Engineer: The target is a green plant protein with a CMP/dCMP-type deaminase domain: MAWRLAVVGITFFLLAKQLALNFKKKRAESDEDEDVVDYNFLTVAAKEADMAMRKEEGGPFGAVIVRDGEIVAQAHNEVLKQKDPTAHAEIVAIQKACKKLGKIELSDCVIYSSCEPCPMSFAAMYLARLPRLVYGAQAEAAHDLGFDSSHIADAIRGTSQFQKTNCTVKRIVHPEVCKVFWKNRTKVRIY

The starting nanobody, numbered sequentially rather than by an antibody scheme, is: QVQLQESGGGLVQAGGSLRLSCAASERTFRFLAMGWFRQGPGKEREFAAAIRWRDGSTYYADSVKGRFTISRDNDKNTVYLQMNSLKPDDTAVYYCAALYTVLGETTFSEDQAQYWGQGTQVTVSS

In silico complex, binder last:
Amino acid sequence: MAWRLAVVGITFFLLAKQLALNFKKKRAESDEDEDVVDYNFLTVAAKEADMAMRKEEGGPFGAVIVRDGEIVAQAHNEVLKQKDPTAHAEIVAIQKACKKLGKIELSDCVIYSSCEPCPMSFAAMYLARLPRLVYGAQAEAAHDLGFDSSHIADAIRGTSQFQKTNCTVKRIVHPEVCKVFWKNRTKVRIY
Amino acid sequence: QVQLQESGGGLVQAGGSLRLSCAASERTFRFLAMGWFRQGPGKEREFAAAIRWRDGSTYYADSVKGRFTISRDNDKNTVYLQMNSLKPDDTAVYYCAALYTVLGETTFSEDQAQYWGQGTQVTVSS
């Protein structure tokens, strides 16, 4: 009787240990699969970046927005094509995705950027509620080409050590401007 | 390092059937679409059929719709192309490909292929 209970106990322990190892292996494999998927979509973003240069539409920057493993939008820098200095790859991609989905939020999407986004593009991602960003090249690669936006926040406050903006900044306390918010406080649709 | 291995090609009479297989070397294909392109003599390579690995959605070129059926076996990391009512115009080298998909699009271009097989010859005699 006692030896049969010990054998049963050892058998259940070994089974439980094997089940725990199997769950750990499945989780590791899922993480590896995500890395491959992310790499593949960064390759799409890189191809978009190359297309921007070949078509002379803007700088060498690409972006892809994906939902459920499917591309919703892909884009590249169109600053030169649009004559629009804000037409960065990420901005164009967000606009295309929102238009295609009929939404102002991309909370179920992932964005892939060929290069680390500038502060403007990152702010656009934040406002679009994008929960996940994957990027390839660091901002320093863009800076080395002459696309340096690393000091934008400091430039607004006048605290940049490396380059001062040519933009003069002035704040005026203006009660009538502030009253616009008060007047419309019950009509605003929060987004 | 994804490797795709096609099999099942060969010679068949017009009106006959063949089943192509494509086995993937790694499980990572479960996050991509897999499918087939074909290149006939003197022609450009064209899309034939694909299946999205994650949810089983299927896509067909108009030239094969209704005659070809793509399916998958998750346990074997394999996709199959059942080709029925074959015509001499179906004579081609058939290439397996691992592909990304674009929302709202029902066809694929070569640019969407991340990985390619070596190809298998299908010859349909009249």

How does it sit?

Analyst: All structures and changes in binding here are predictions, not measurements. In CDR1, R27 forms a salt bridge with target E29, while T28 and F31 rest on the helix carrying D33, V36 and V37. In CDR2, R52 and R54 hydrogen-bond to the target's D68 backbone, and R52 pairs with E70. In CDR3, Y100 lies against target V44 and I71, T101 and L103 bond backbone to backbone with I71, and Q114 meets N40.

Engineer: What does D to S at position 111 do?

Analyst: It is predicted to be tolerated, without gain, so the starting design stays. This CDR3 aspartate only grazes target K47, and serine makes no lasting contact.

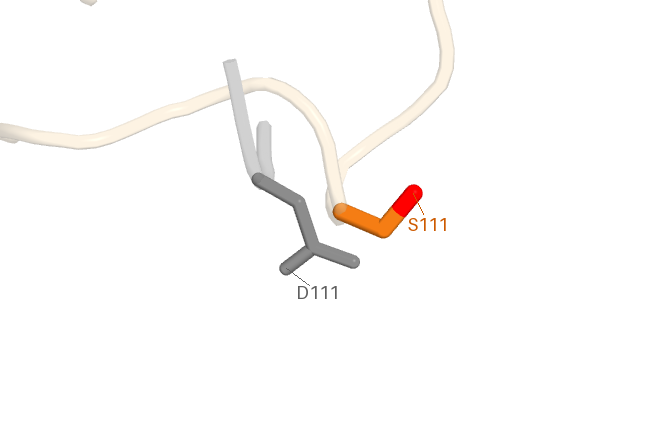
D to S at position 111, with no target residue near enough to draw; close-ups show old side chains gray, new ones orange and target residues blue. Here and below, any dashes link polar atoms that lie close in one sampled model; only those that persist from model to model count as bonds in the text.

Engineer: And F to K at position 31 with T to V at position 101?

Analyst: Predicted affinity is about level, and neither is kept. K31 leaves target D33 and V37 for G69 and a salt bridge with D68, while V101 rests against E70. Binder R27 loses its salt bridge and R52 its bond to D68, so gains and losses may cancel.

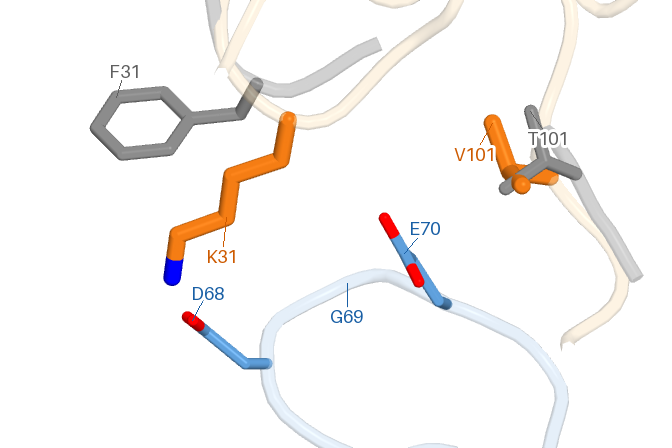
F to K at position 31 and T to V at position 101 near target D68, G69 and E70, with the old binder overlaid on the new pose.

Engineer: What about Y to R at position 100?

Analyst: The modelled interaction gets weaker, and the mutant is dropped. Tyrosine covers target V44 and I71, a greasy patch that probably suits a charge poorly, though the mutant's placement is too uncertain to tell.

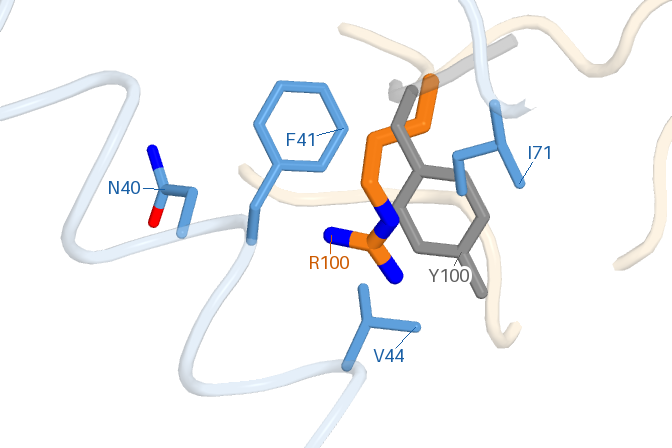
Y to R at position 100, near target N40, F41, V44 and I71.

Engineer: How does F to Y at position 31 fare?

Analyst: Predicted affinity is much higher, making this the best design so far. The ring keeps target V37 and trades D33 for G69, while binder T101 gains a hydrogen bond to E70 and L103 loses one. Tyrosine may suit this partly polar site, but the contacts hardly explain so large a gain.

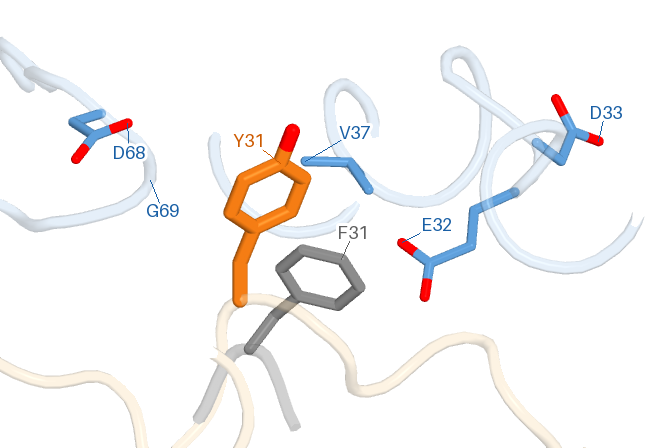
F to Y at position 31, near target D33, V37, D68 and G69.

Engineer: Next, Y to R at position 31 with R to I at position 52?

Analyst: This mutant is predicted to bind far more weakly and is discarded. It cannot be placed reliably. It gives up both the ring on target V37 and the arginine pairing with E70, and either could matter.

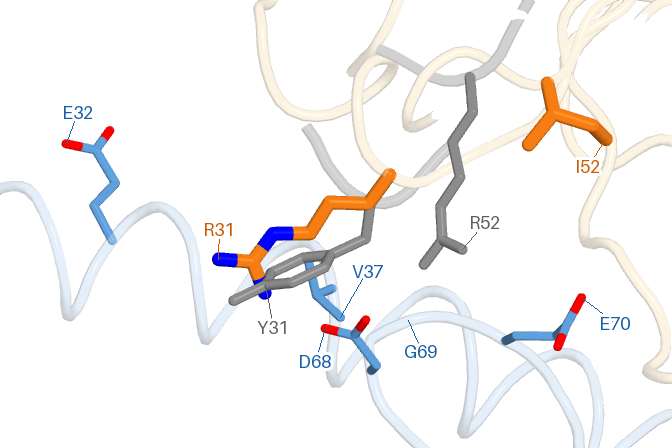
Y to R at position 31 and R to I at position 52, near target V37, D68 and E70.

Engineer: And R to V at position 30 with R to L at position 54?

Analyst: The pair is predicted to impair binding, so it is left behind. Neither residue at 30 holds the target, but R54 has a salt bridge and hydrogen bond to target D68 that leucine cannot make. That is the likelier cause.

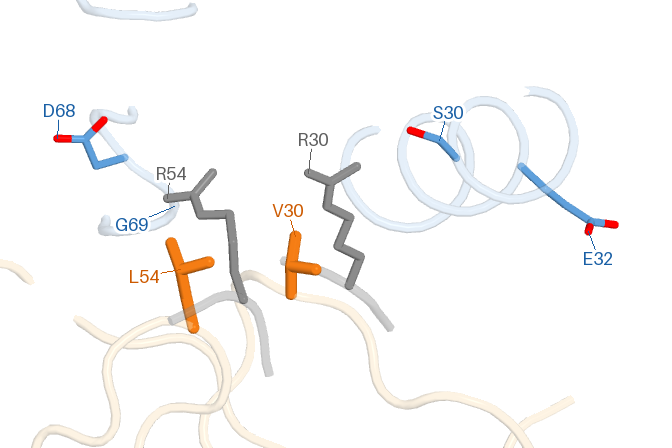
R to V at position 30 and R to L at position 54, near target S30, E32 and D68.

Engineer: What of Y to V at position 31 with V to H at position 102?

Analyst: Predicted affinity is far lower, and both are dropped. Valine may be too short to span target V37 and G69, and histidine may fit poorly where V102 meets I71. With no trustworthy pose, these remain guesses.

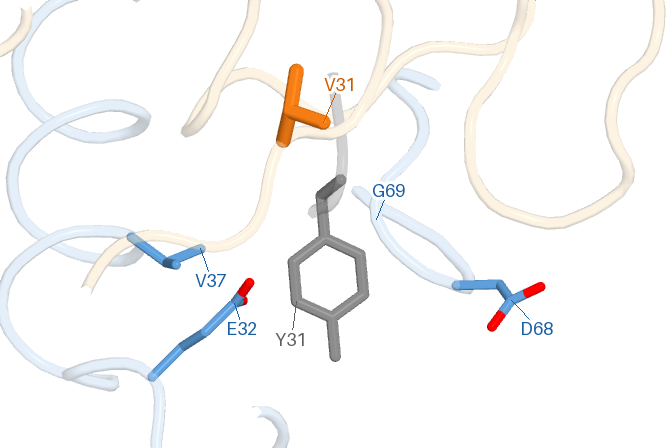
Y to V at position 31 near target V37, D68 and G69, with the mutant overlaid on the earlier pose.

Engineer: Suppose Y to P at position 100 comes with Q to L at position 114?

Analyst: The modelled interaction gets stronger, and both join Y31 in the best design so far. P100 keeps target I71 but lets go of V44, and L114 stays on N40. Binder A113 gains a backbone hydrogen bond to K47, and Y115 settles against N40. Proline may stiffen the loop and leucine may suit the helix face, but their shares cannot be separated.

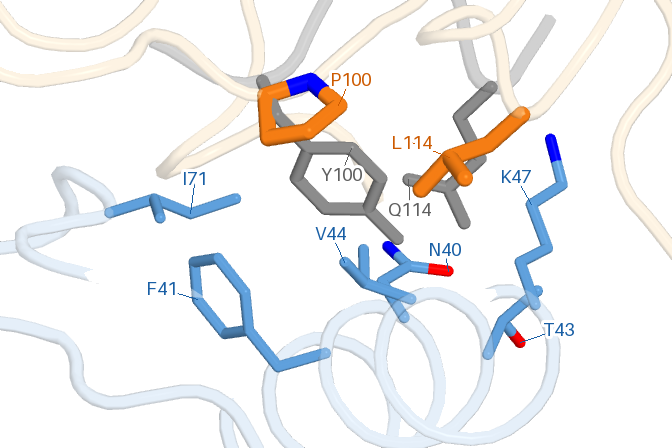
Y to P at position 100 and Q to L at position 114, near target N40, V44, K47 and I71.

Engineer: How about R to Q at position 27 with R to N at position 30?

Analyst: Predicted binding is essentially unchanged, and neither is adopted. Here the arginines only brush the target's acidic stretch around D33, and their replacements also make just glancing contact, so little seems at stake.

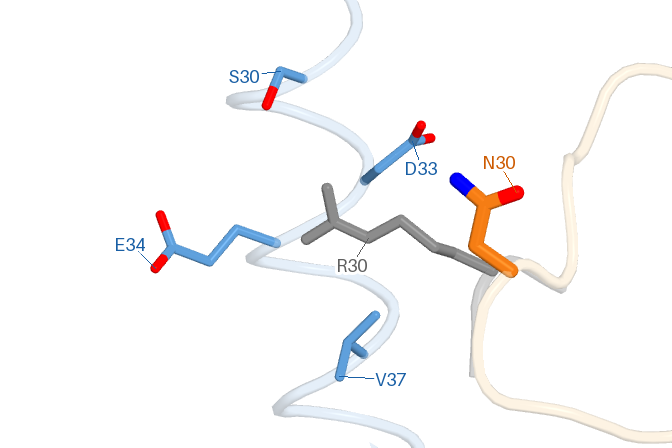
R to N at position 30, near target D33, E34 and V37.

Engineer: And T to N at position 28 with T to W at position 101?

Analyst: Together they are predicted to be damaging, and are set aside. N28 loosens the contact with target V36. W101 keeps the backbone bond to I71 and leans on E70, but loses threonine's hydrogen bond to it. The weaker V36 contact or tryptophan's bulk could be responsible.

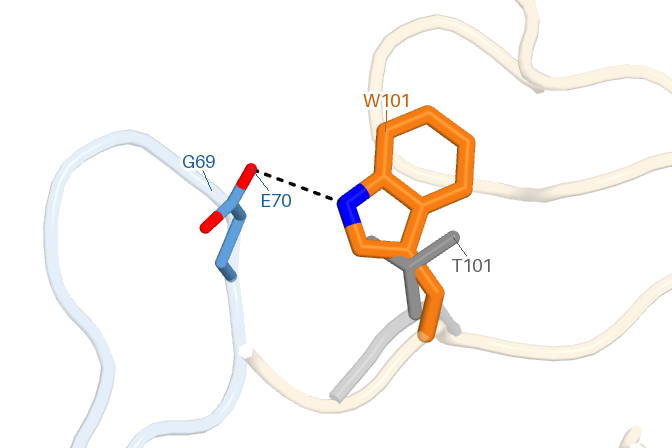
T to W at position 101, beside target G69 and E70.

Engineer: What follows from L to G at position 103 with D to E at position 111?

Analyst: Predicted affinity is lower, so neither stays. E111 preserves a backbone bond to target K47, and G103 those to I71 and K100. Leucine's side-chain contact with V72 and K100 disappears, suggesting that backbone bonds alone fall short.

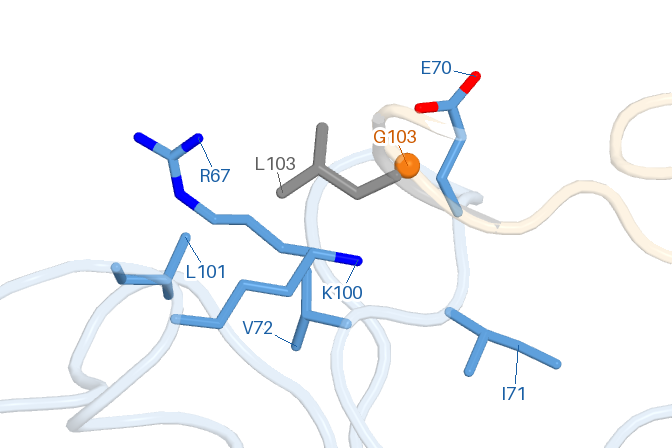
L to G at position 103, near target I71, V72 and K100.

Engineer: And L to R at position 103 with Y to P at position 115?

Analyst: The modelled interaction gets much weaker, and the mutant is rejected. R103 keeps its backbone bonds but brings positive charge close to target R67. P115 loses tyrosine's hydrogen bond and close fit with N40. Both plausibly hurt.

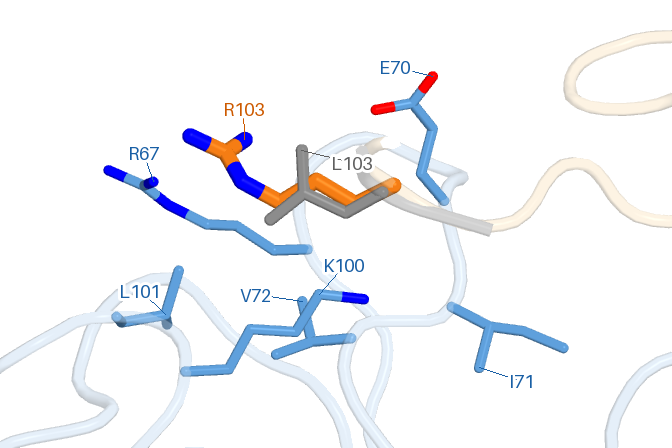
L to R at position 103, near target R67, V72, K100 and L101.

Engineer: What about R to S at position 52 with V to P at position 102?

Analyst: This mutant is predicted to bind more weakly and is not kept. Serine loses arginine's hold on target D68 and E70, while proline largely withdraws from I71. Proline might also distort the backbone pairing on either side of it.

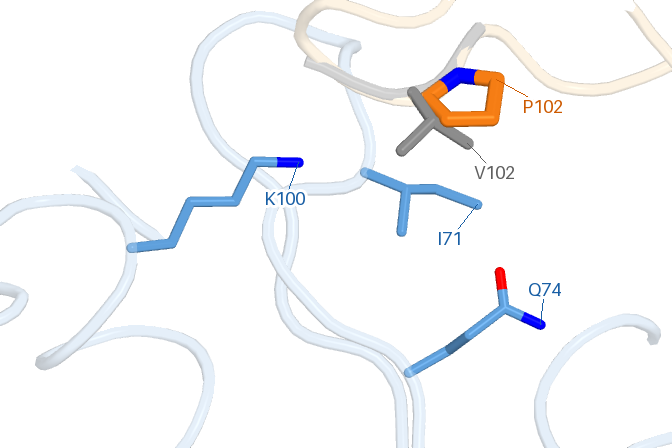
V to P at position 102, near target I71, Q74 and K100.

Engineer: Then R to Y at position 52 with T to V at position 101?

Analyst: The pair is predicted to improve binding, and both enter the best design so far. Y52 only skims target D68, G69 and E70. V101 keeps the backbone bond to I71 and lies against E70 instead of hydrogen-bonding to it. The contacts do not explain the gain, but the salt bridge from 52 appears dispensable here.

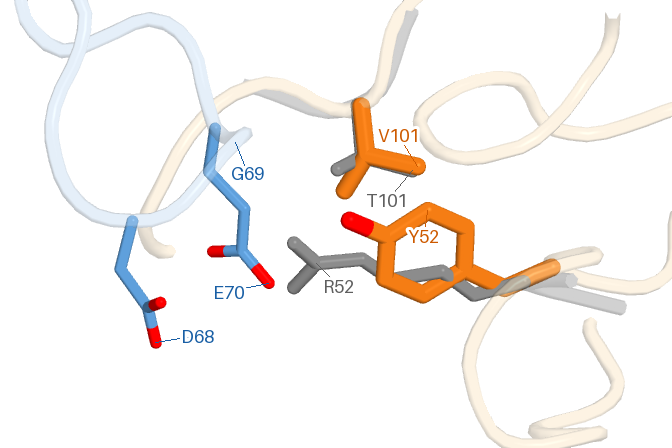
R to Y at position 52 and T to V at position 101, near target D68, G69 and E70.

Engineer: How do L to K at position 32 and L to F at position 103 fare?

Analyst: They are predicted to be severely damaging, and are dropped. No dependable pose emerges. L32 scarcely reaches target N40, so lysine might disturb the binder's own loops, while phenylalanine might crowd the strand at target E70 and I71.

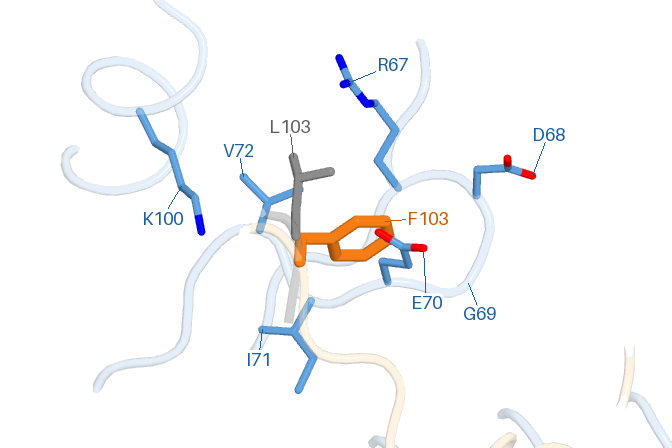
L to F at position 103 near target E70, I71, V72 and K100, with the mutant overlaid on the earlier pose.

Engineer: And R to K at position 27 with Y to Q at position 31?

Analyst: Predicted affinity is lower, so neither is retained. K27 loses the salt bridge R27 now makes with target D33. Q31 still reaches V37 and G69 but misses F41, which tyrosine's ring touches. Either loss could contribute.

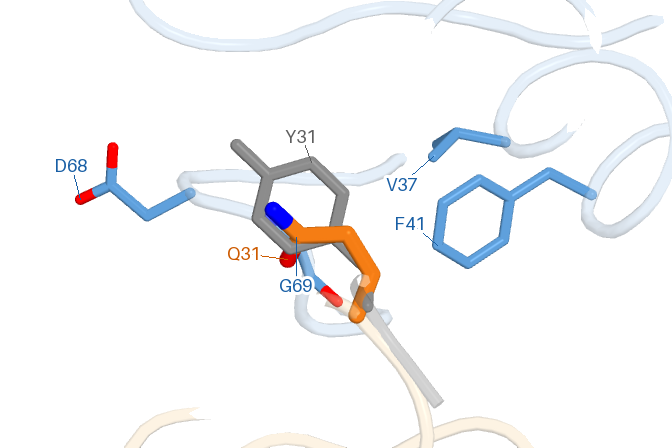
Y to Q at position 31, near target V37, F41 and G69.

Engineer: What does L to I at position 114 do?

Analyst: It is predicted to be neutral, and leucine stays. Isoleucine keeps target N40 and exchanges V44 for T43, so either branched hydrophobic side chain seems to fit this helix.

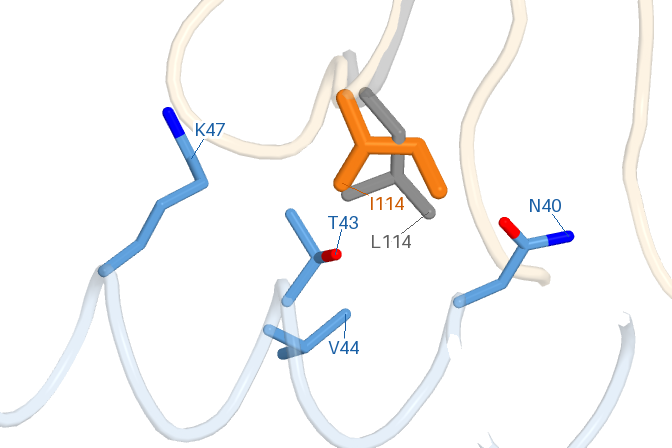
L to I at position 114, near target N40, T43 and V44.

Engineer: And R to S at position 54?

Analyst: The modelled interaction gets weaker, so arginine remains. Serine loses the salt bridge and backbone hydrogen bond to target D68. As a lone substitution, it supports the suspicion about leucine here: this site appears to need arginine's reach and charge.

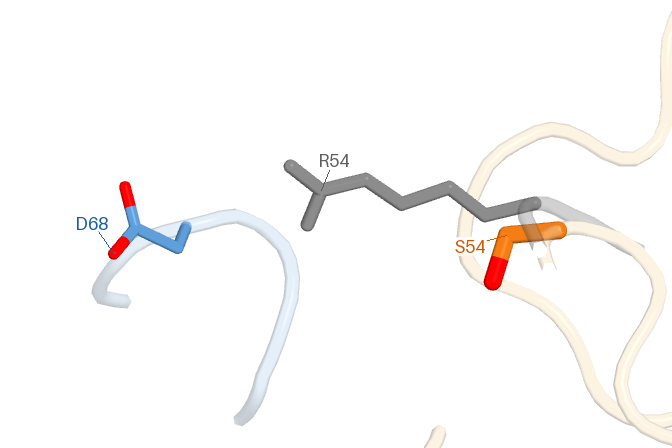
R to S at position 54, beside target D68.

Engineer: Which design is best overall?

Analyst: The one carrying Y31, Y52, P100, V101 and L114, which has a confidently modelled interface and is predicted to bind far more tightly than the start: QVQLQESGGGLVQAGGSLRLSCAASERTFRYLAMGWFRQGPGKEREFAAAIYWRDGSTYYADSVKGRFTISRDNDKNTVYLQMNSLKPDDTAVYYCAALPVVLGETTFSEDQALYWGQGTQVTVSS

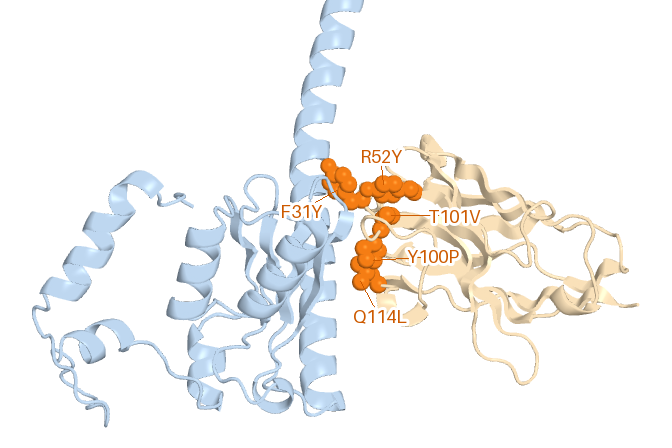
The final complex, with the target pale blue, the binder pale orange and side chains that differ from the start as orange spheres.

Engineer: What does this target want from a binder?

Analyst: The predictions favor tyrosine at binder position 31, across target V37, F41 and G69, and arginine at 54, against D68. These have the clearest support from lone substitutions. They also favor CDR3 backbone pairing with target I71 through 101 and 103, with leucine at 103, and leucine or isoleucine at 114 beside Y115 on the N40 helix. P100 with L114, and Y52 with V101, are supported only as pairs.

They argue against arginine at 100 and against removing the charge at 54. Less certainly, since those substitutions come in pairs, they disfavor replacing Y31 or V102, putting proline at 115, and making 103 tiny, aromatic or positively charged near target R67.